# Mutating a minibinder against a Halomonas DUF4376 protein

The target is a DUF4376 domain-containing protein from Halomonas.

Target sequence: MSWLNDAEVKTADDLSREDKDKLISRIESQRKEQEAFGVVINGIRYSGDPCNRAALLEVVQFAREAQQTTFAAWKDSDGQFHANHPLSEVEQALHAIAQRRGALIALEGEYQAQVVRGEIGDINSLN

Starting minibinder: SEEERRLSEQKKEVNRRIAELEEMLRKDPGDGEVKRALAAAEKASRQLWRANLIVSAEEDANQ

Folding the sequences together gives this model.
Amino acid sequence: MSWLNDAEVKTADDLSREDKDKLISRIESQRKEQEAFGVVINGIRYSGDPCNRAALLEVVQFAREAQQTTFAAWKDSDGQFHANHPLSEVEQALHAIAQRRGALIALEGEYQAQVVRGEIGDINSLN
Amino acid sequence: SEEERRLSEQKKEVNRRIAELEEMLRKDPGDGEVKRALAAAEKASRQLWRANLIVSAEEDANQ
Repeated sequence: MSWLNDAEVKTADDLSREDKDKLISRIESQRKEQEAFGVVINGIRYSGDPCNRAALLEVVQFAREAQQTTFAAWKDSDGQFHANHPLSEVEQALHAIAQRRGALIALEGEYQAQVVRGEIGDINSLN
Repeated sequence: SEEERRLSEQKKEVNRRIAELEEMLRKDPGDGEVKRALAAAEKASRQLWRANLIVSAEEDANQ
């Protein structure tokens, strides 16, 4: 039976502490999943997972130290190659990834607080 | 579950749409139509996030 069709509305107050702990864990996992998508700039996707964030930071730092303003070949997060790719766009992508991650972490904290307070089921149960 | 997979697929589609709208807004920051579309897509993303969470919680509670 689809639990979206359940006629009785259940609240977060009906959840056990074990269920609340599971929800808290899942909120964090969903944040990481959405964070990993990253950003798109000029049609080019830059993924936001921890590995790619570290790689972007590293290549930006090295390019700056070498006083290079382009990358001869850039492989984006969808596997497409771009010639003479500008450093400034990668810097913009890093900034945008950080802003998106910060916003997602703020939502994670808000949703986890709602679970602790028993509120999250009230807002979305069975709608 | 299949319902979780369907919600996850819808979340990916909405995330792609958000990224497209964000790019359009960066190119034309004053576009009110794009601003409204982006706000609606962000709301849909949050609703899908919460729906996926509730599906998971109901599945666990029914074990």

Every structure and binding effect described here is computed; none is measured.

## 1. Arginine 16 to tryptophan, asparagine 52 to aspartate

Binder Arg16 sits in helix 1 and Asn52 in helix 2. The starting design has no reliable placement on the target, so neither has contacts to report. Here is the call for this pair: predicted binding is up.

Trp16 lies against target Phe37, Val40 and Arg45, while Asp52 hydrogen-bonds to target Gln30. Each helix plausibly gains a foothold, though their contributions cannot be separated. This mutant becomes the running best.

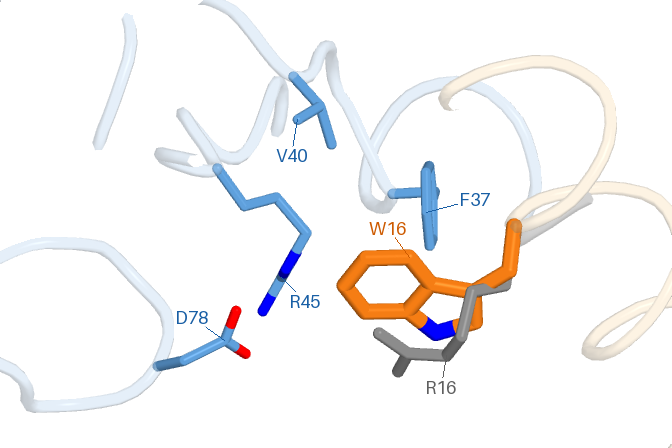
Arginine 16 to tryptophan near target Phe37, Val40 and Arg45, with the old side chain gray, the new one orange and target residues blue. These views use one predicted model apiece and draw its polar contacts as dashes; only those that persist from model to model count as bonds in the text.

## 2. Glutamate 23 to aspartate

In helix 1, binder Glu23 touches target Asn42 and hydrogen-bonds to the backbone of Asn42 and Gly43. The aspartate mutant, set against the running best, is a stronger predicted binder.

Asp23 keeps the Asn42 backbone bond and settles against target Val40 and Ile41. Elsewhere, binder Lys27 and Ser45 bond to target Asn42 and Gln34 respectively, and binder Trp49 reaches target Ile27. The shorter acid may let the binder sit closer. Asp23 is kept.

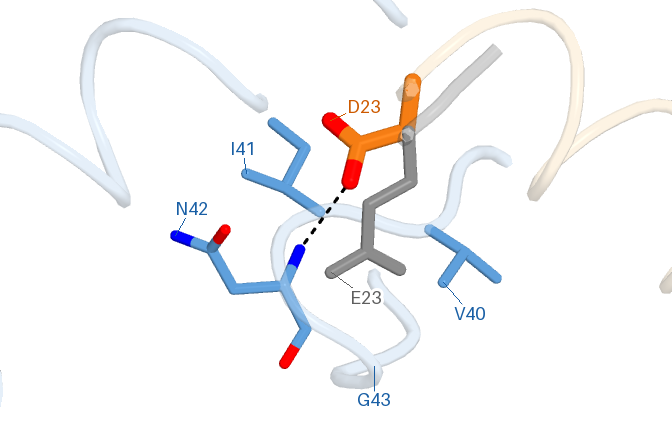
Glutamate 23 to aspartate beside target Val40, Ile41, Asn42 and Gly43.

## 3. Asparagine 15 to phenylalanine, tryptophan 16 to glutamine, aspartate 23 to arginine

In helix 1, binder Asn15 bonds to target Gln34 and touches Phe37, Trp16 covers target Phe37, Val40 and Arg45, and Asp23 holds the target's Asn42 backbone. When introduced together, these mutations are predicted to impair binding severely.

The binder no longer docks convincingly. Arginine cannot accept hydrogen bonds as aspartate does, which may matter, but any of the three could be responsible. None is kept.

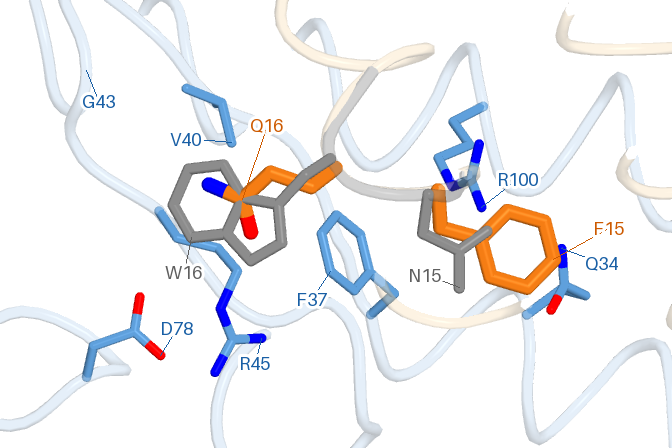
Tryptophan 16 to glutamine and asparagine 15 to phenylalanine, overlaid on the earlier pose near target Gln34, Phe37 and Val40.

## 4. Alanine 19 to lysine

Binder Ala19, in helix 1, rests on target Val40. Think of this mutation as a large downgrade to predicted binding.

No dependable complex emerges. A long, charged side chain probably fits poorly where a methyl group meets a nonpolar surface. Ala19 stays.

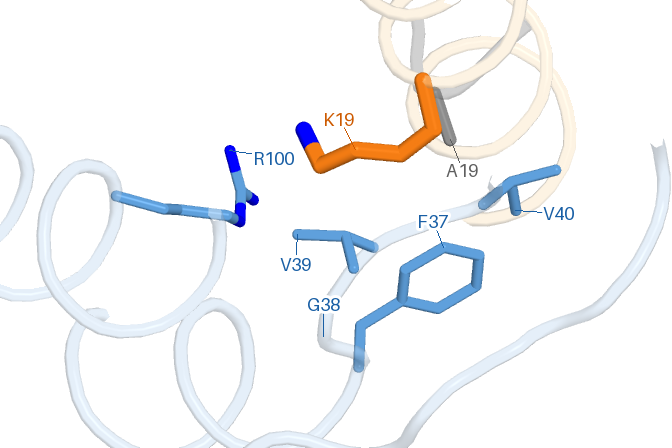
Alanine 19 to lysine near target Phe37, Val40 and Arg100.

## 5. Aspartate 23 to serine

Binder Asp23 lies against target Val40 and Ile41 and bonds to the Asn42 backbone. Here is the call for serine: modelled binding is sharply down.

Ser23 only grazes target Val40 and Asn42. Binder Lys27 also loses its bond to target Asn42, and Trp49 leaves target Ile27. A small, neutral hydroxyl seems unable to replace the carboxylate. Asp23 stays.

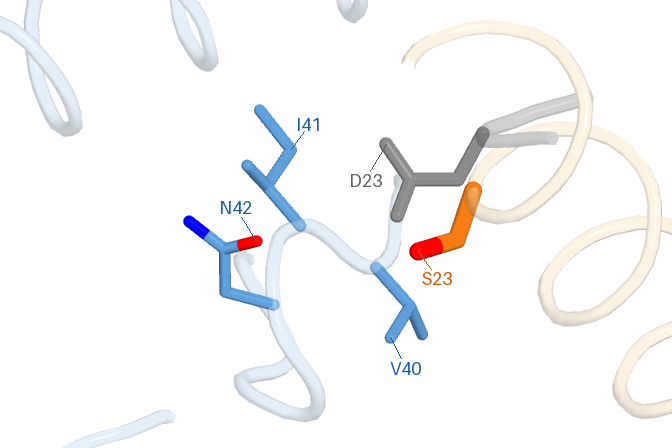
Aspartate 23 to serine beside target Val40, Ile41 and Asn42.

## 6. Aspartate 23 to threonine

The same binder aspartate, seated on target Val40 to Asn42, now gives way to a branched side chain. The threonine mutant, set against the running best, is a far weaker predicted binder.

Its placement is too uncertain to assign contacts. As with serine, the likely problem is losing a charged acceptor suited to backbone NH groups. The mutation is dropped.

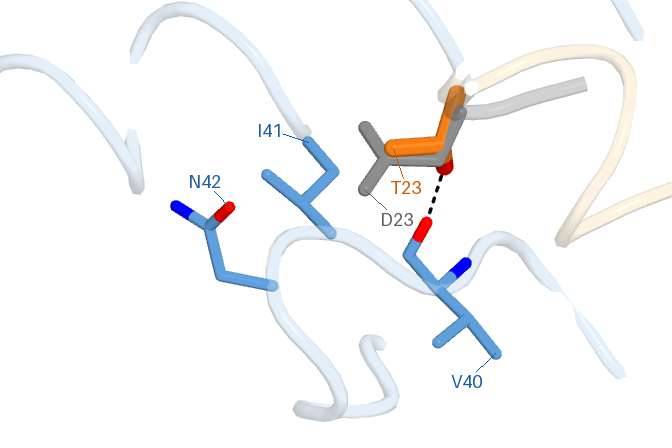
Aspartate 23 to threonine beside target Val40, Ile41 and Asn42.

## 7. Aspartate 60 to leucine

Binder Asp60, near the end of helix 2, makes no lasting target contact. When introduced here, leucine improves predicted binding.

Leu60 nestles against target Asp19, Lys22 and Leu23, probably supplying nonpolar contact where an acid offers little. Binder Asn15 gains a bond to target Arg100 and Asp23 one to the target's Gly43 backbone, while Asp52 moves clear of the like-charged target Glu33. Binder Lys27 loses its hydrogen bond, and Trp49 leaves target Ile27. Leu60 is carried forward.

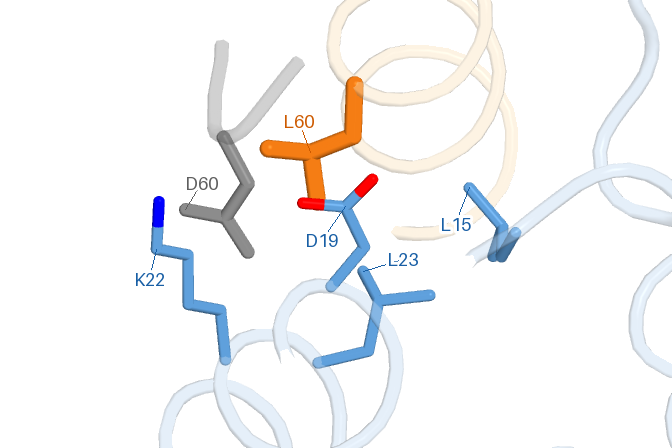
Aspartate 60 to leucine near target Asp19, Lys22 and Leu23, with the old binder overlaid on the new pose.

## 8. Aspartate 52 to leucine, leucine 60 to aspartate, alanine 61 to aspartate

Along helix 2, binder Asp52 forms a salt bridge with target Arg26 and bonds to Gln30, Leu60 covers the patch around target Leu23, and Ala61 touches target Lys10 and Thr11. Think of this trio as a downgrade to computed binding.

Leu52 merely brushes target Gln30, Asp60 hardly reaches target Lys22, and Asp61 finds no regular partner. All three sites lose contact, so the cost may be shared. The running best is unchanged.

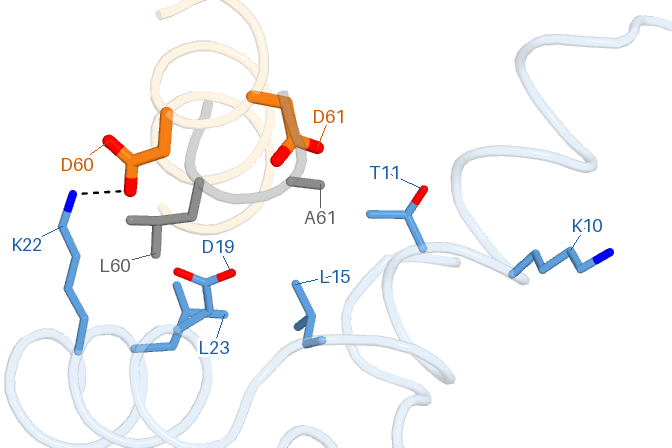
Leucine 60 to aspartate and alanine 61 to aspartate near target Lys10, Thr11, Lys22 and Leu23.

## 9. Glutamate 4 to leucine, tryptophan 16 to glutamine

Early in helix 1, binder Glu4 skims target Arg26, while Trp16 lies on target Phe37, Val40 and Arg45. Here is the call for this pair: predicted binding is up.

Leu4 leans on target Arg26, and Gln16 retains only target Phe37. Binder Lys11 gains a bond to target Gln30, Asn15 shifts its bond to the target's Gln34 backbone, and Ala19 leaves target Val40. Tryptophan is evidently dispensable here, although neither mutation can claim the gain alone. Both are kept.

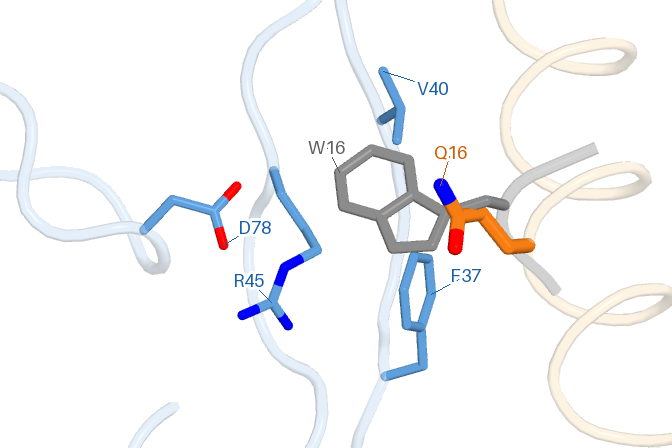
Tryptophan 16 to glutamine near target Phe37, Val40 and Arg45.

## 10. Lysine 11 to leucine, aspartate 23 to glutamate, tryptophan 49 to phenylalanine

Binder Lys11 in helix 1 bonds to target Gln30, and Asp23 grips the target's Asn42 loop. In helix 2, Trp49 contacts target Gln30, Arg31 and Tyr111 and bonds to Gln34. This mutant, set against the running best, is expected to bind much more weakly.

Leu11 touches target Gln34, and Glu23 keeps the backbone bonds. Phe49 meets target Ile27, Gln30 and Tyr111 but lacks tryptophan's hydrogen-bonding NH. Binder Leu53 and Ala57 lose target Val115 and Ile120 respectively. The longer acid, already less favored in mutant 2's comparison, and the smaller ring may both contribute. All three are discarded.

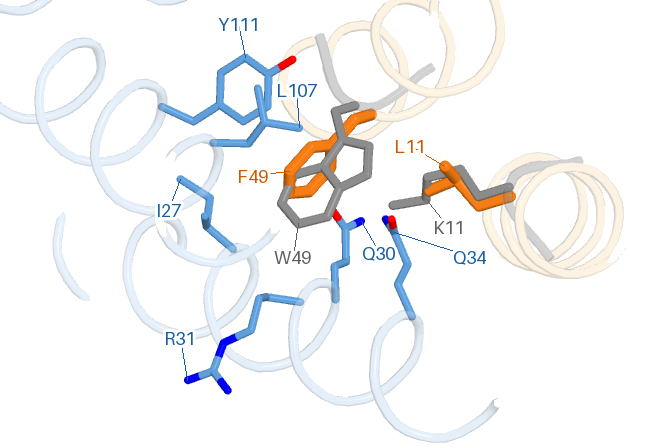
Tryptophan 49 to phenylalanine and lysine 11 to leucine near target Ile27, Gln30, Gln34 and Tyr111.

## 11. Arginine 46 to glutamine, serine 56 to alanine

In helix 2, the backbone of binder Arg46 bonds to target Tyr111, and Ser56 bonds to target Arg26. When introduced together, these mutations improve modelled binding.

Gln46 rests on target Leu107, and Ala56 lightly touches target Leu23 and Arg26. Binder Leu53 and Ala57 again lose target Val115 and Ile120, so those contacts appear expendable. The contacts do not readily explain the gain, though alanine's preference for helices might help. Both mutations join the running best.

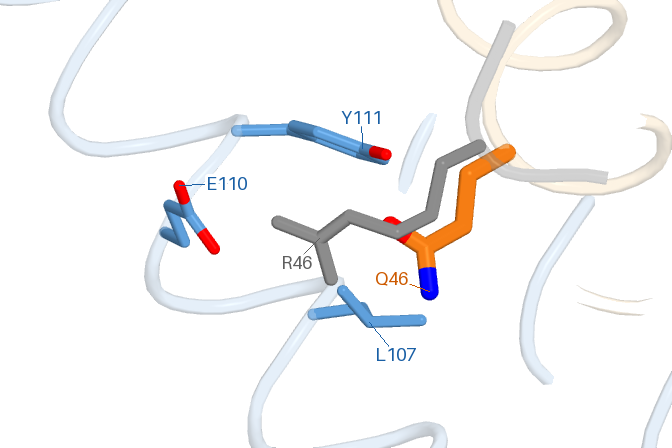
Arginine 46 to glutamine near target Leu107, Glu110 and Tyr111.

## 12. Lysine 11 to methionine, asparagine 15 to isoleucine, glutamate 20 to aspartate

On helix 1, binder Lys11 now only skims target Gln30 and Gln34, Asn15 bonds to target Gln34, and Glu20 has no consistent partner. Think of this set as an upgrade to predicted binding.

Met11 and Ile15 press against target Gln34, with Ile15 also reaching Phe37, while Asp20 grazes target Val40. Nonpolar coverage may suit this surface better than an exposed hydrogen bond, which competes with water. No single mutation is isolated, and all three are kept.

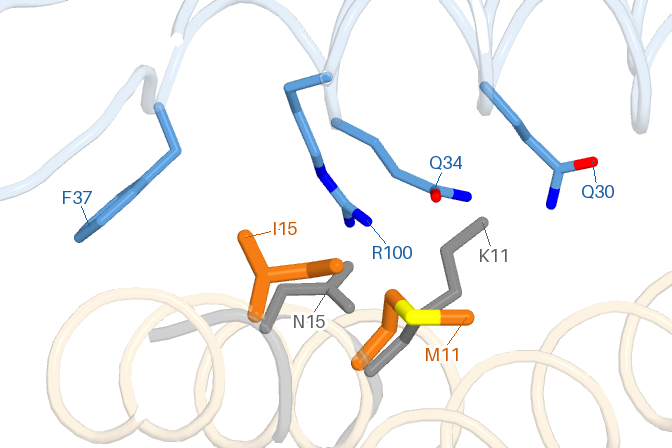
Asparagine 15 to isoleucine and lysine 11 to methionine near target Gln30, Gln34 and Phe37.

## 13. Leucine 53 to glutamine, leucine 60 to aspartate

In helix 2, binder Leu53 sits among target Ile27, Tyr111 and Ile120, and Leu60 meets target Asp19, Lys22 and Leu23. Here is the call for this pair: computed binding is far down.

The mutant has no well-defined binding position. Making both leucines polar likely weakens the helix's hydrophobic attachment. Mutant 7 already favors leucine at 60, and the separate cost of Gln53 is unknown. Both leucines stay.

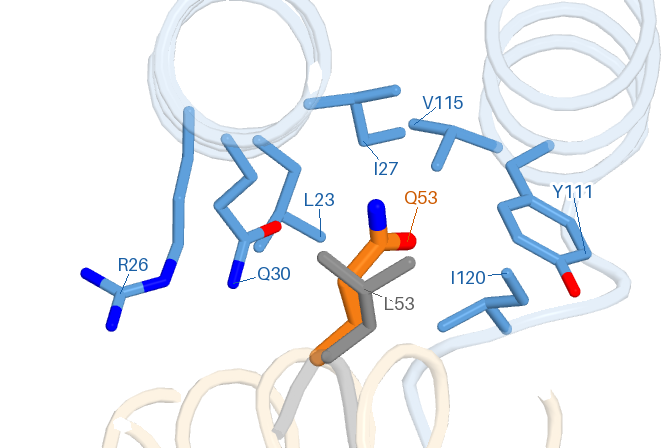
Leucine 53 to glutamine, overlaid on the earlier pose near target Ile27, Tyr111 and Ile120.

## 14. Lysine 27 to glutamate, isoleucine 54 to valine, glutamate 58 to asparagine

Binder Lys27 in helix 1 touches target Asn42. In helix 2, Ile54 meets target Ile123 and Leu126, and Glu58 has no stable contact. This mutant, set against the running best, is predicted to be a roughly equivalent binder.

Val54 keeps target Leu126, while Glu27 brushes target Asn42 and Asn58 skims target Lys10 and Gly121. These positions seem tolerant, unless opposing effects cancel. Nothing is carried forward.

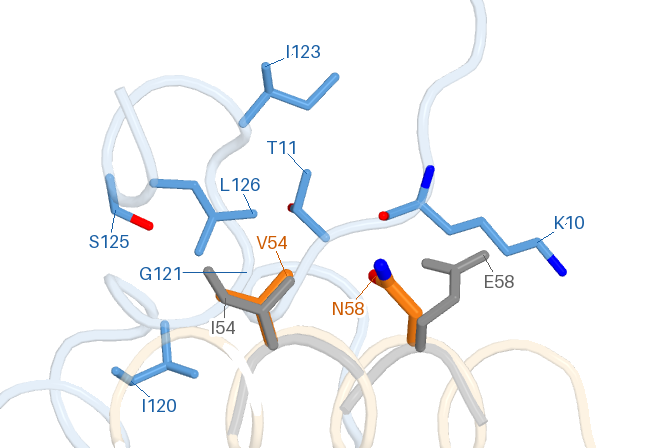
Isoleucine 54 to valine and glutamate 58 to asparagine near target Lys10, Gly121, Ile123 and Leu126.

## 15. Leucine 53 to phenylalanine

Binder Leu53 occupies the hydrophobic patch of target Ile27, Tyr111 and Ile120. When introduced here, phenylalanine has essentially no effect on predicted binding.

Phe53 keeps those partners and adds target Val115. Binder Trp49 gains target Ile27 and Glu108, and Ile54 gains target Ile120. However, binder Trp49 and Asp52 lose their bonds to target Gln30, as does Arg50 to target Gln114. Extra packing apparently trades against hydrogen bonding. Leu53 stays.

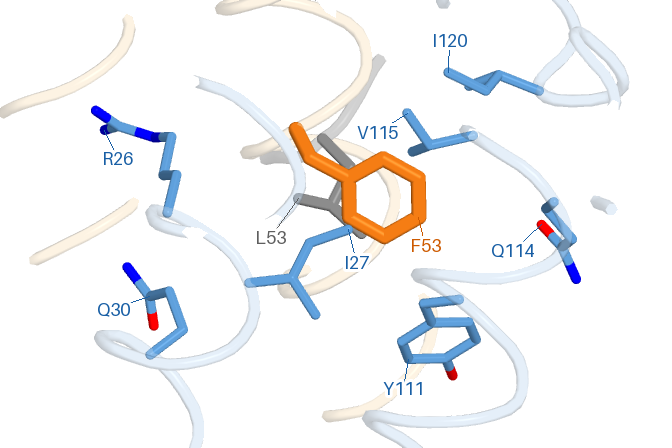
Leucine 53 to phenylalanine among target Ile27, Tyr111, Val115 and Ile120.

## 16. Arginine 26 to glutamine

The binder's own Arg26, late in helix 1, bonds to the backbone of target Val40 and touches Ile41. Think of this mutation as about neutral for modelled binding.

Gln26 bonds instead to target Asn42 and Gln92, plausibly an even exchange of polar contacts. The running best keeps arginine.

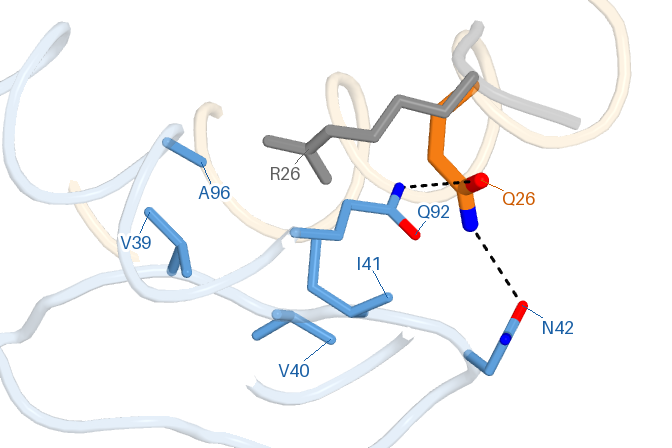
Arginine 26 to glutamine near target Val40, Ile41, Asn42 and Gln92.

## 17. Tryptophan 49 to phenylalanine, aspartate 52 to leucine

Binder Trp49 and Asp52 both bond to target Gln30. Trp49 also contacts target Arg31, Gln34, Leu107 and Tyr111, and Asp52 pairs with target Arg26. Here is the call for these mutations: predicted binding is steeply down.

Phe49 touches target Ile27, Gln30 and Tyr111, while Leu52 makes no sustained contact. Losing the polar network around target Gln30 is the likely cause. Each mutation also appears in an earlier mutant with weaker predicted binding, but neither is tested alone. Both are dropped.

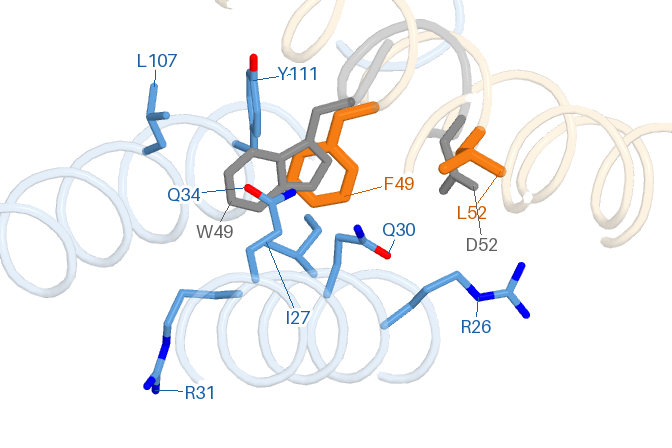
Tryptophan 49 to phenylalanine and aspartate 52 to leucine near target Arg26, Gln30 and Tyr111.

## What this target wants from a binder

The overall best is mutant 12, with a confidently modelled interface and far better predicted binding than the start. It carries the new residues Leu4, Met11, Ile15, Gln16, Asp20, Asp23, Gln46, Asp52, Ala56 and Leu60.

Final minibinder: SEELRRLSEQMKEVIQRIADLEDMLRKDPGDGEVKRALAAAEKASQQLWRADLIVAAEELANQ

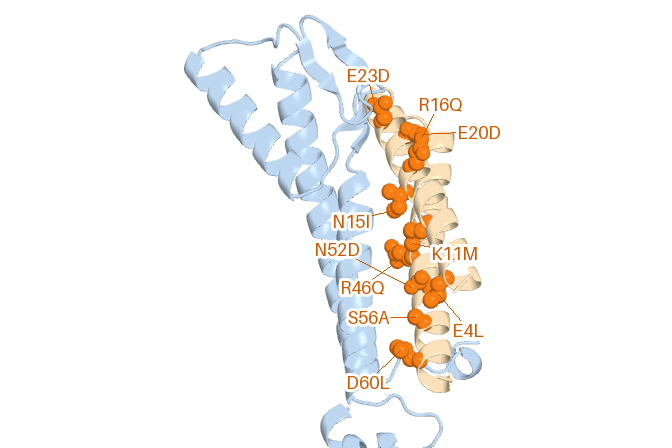
The final complex, with the target pale blue, the binder pale orange and side chains that differ from the start as orange spheres.

On binder helix 1, the predictions favor a short acid at 23 against the backbone of target Asn42 and Gly43, and a small residue at 19 beside target Phe37 and Val40. Nonpolar residues at 11 and 15 appear to suit target Gln34 and Phe37, though that evidence comes from combined mutations.

On helix 2, they favor leucine at 60 against target Asp19, Lys22 and Leu23, and a hydrophobic residue at 53, either leucine or phenylalanine, against target Ile27, Tyr111 and Ile120. Combined mutations also support tryptophan at 49 and aspartate at 52, which together engage target Gln30 and Arg26.

The predictions disfavor lysine at binder position 19, serine, threonine or the longer glutamate at 23, polar replacements for the leucines at 53 and 60, and removing the hydrogen-bonding groups at 49 and 52 together.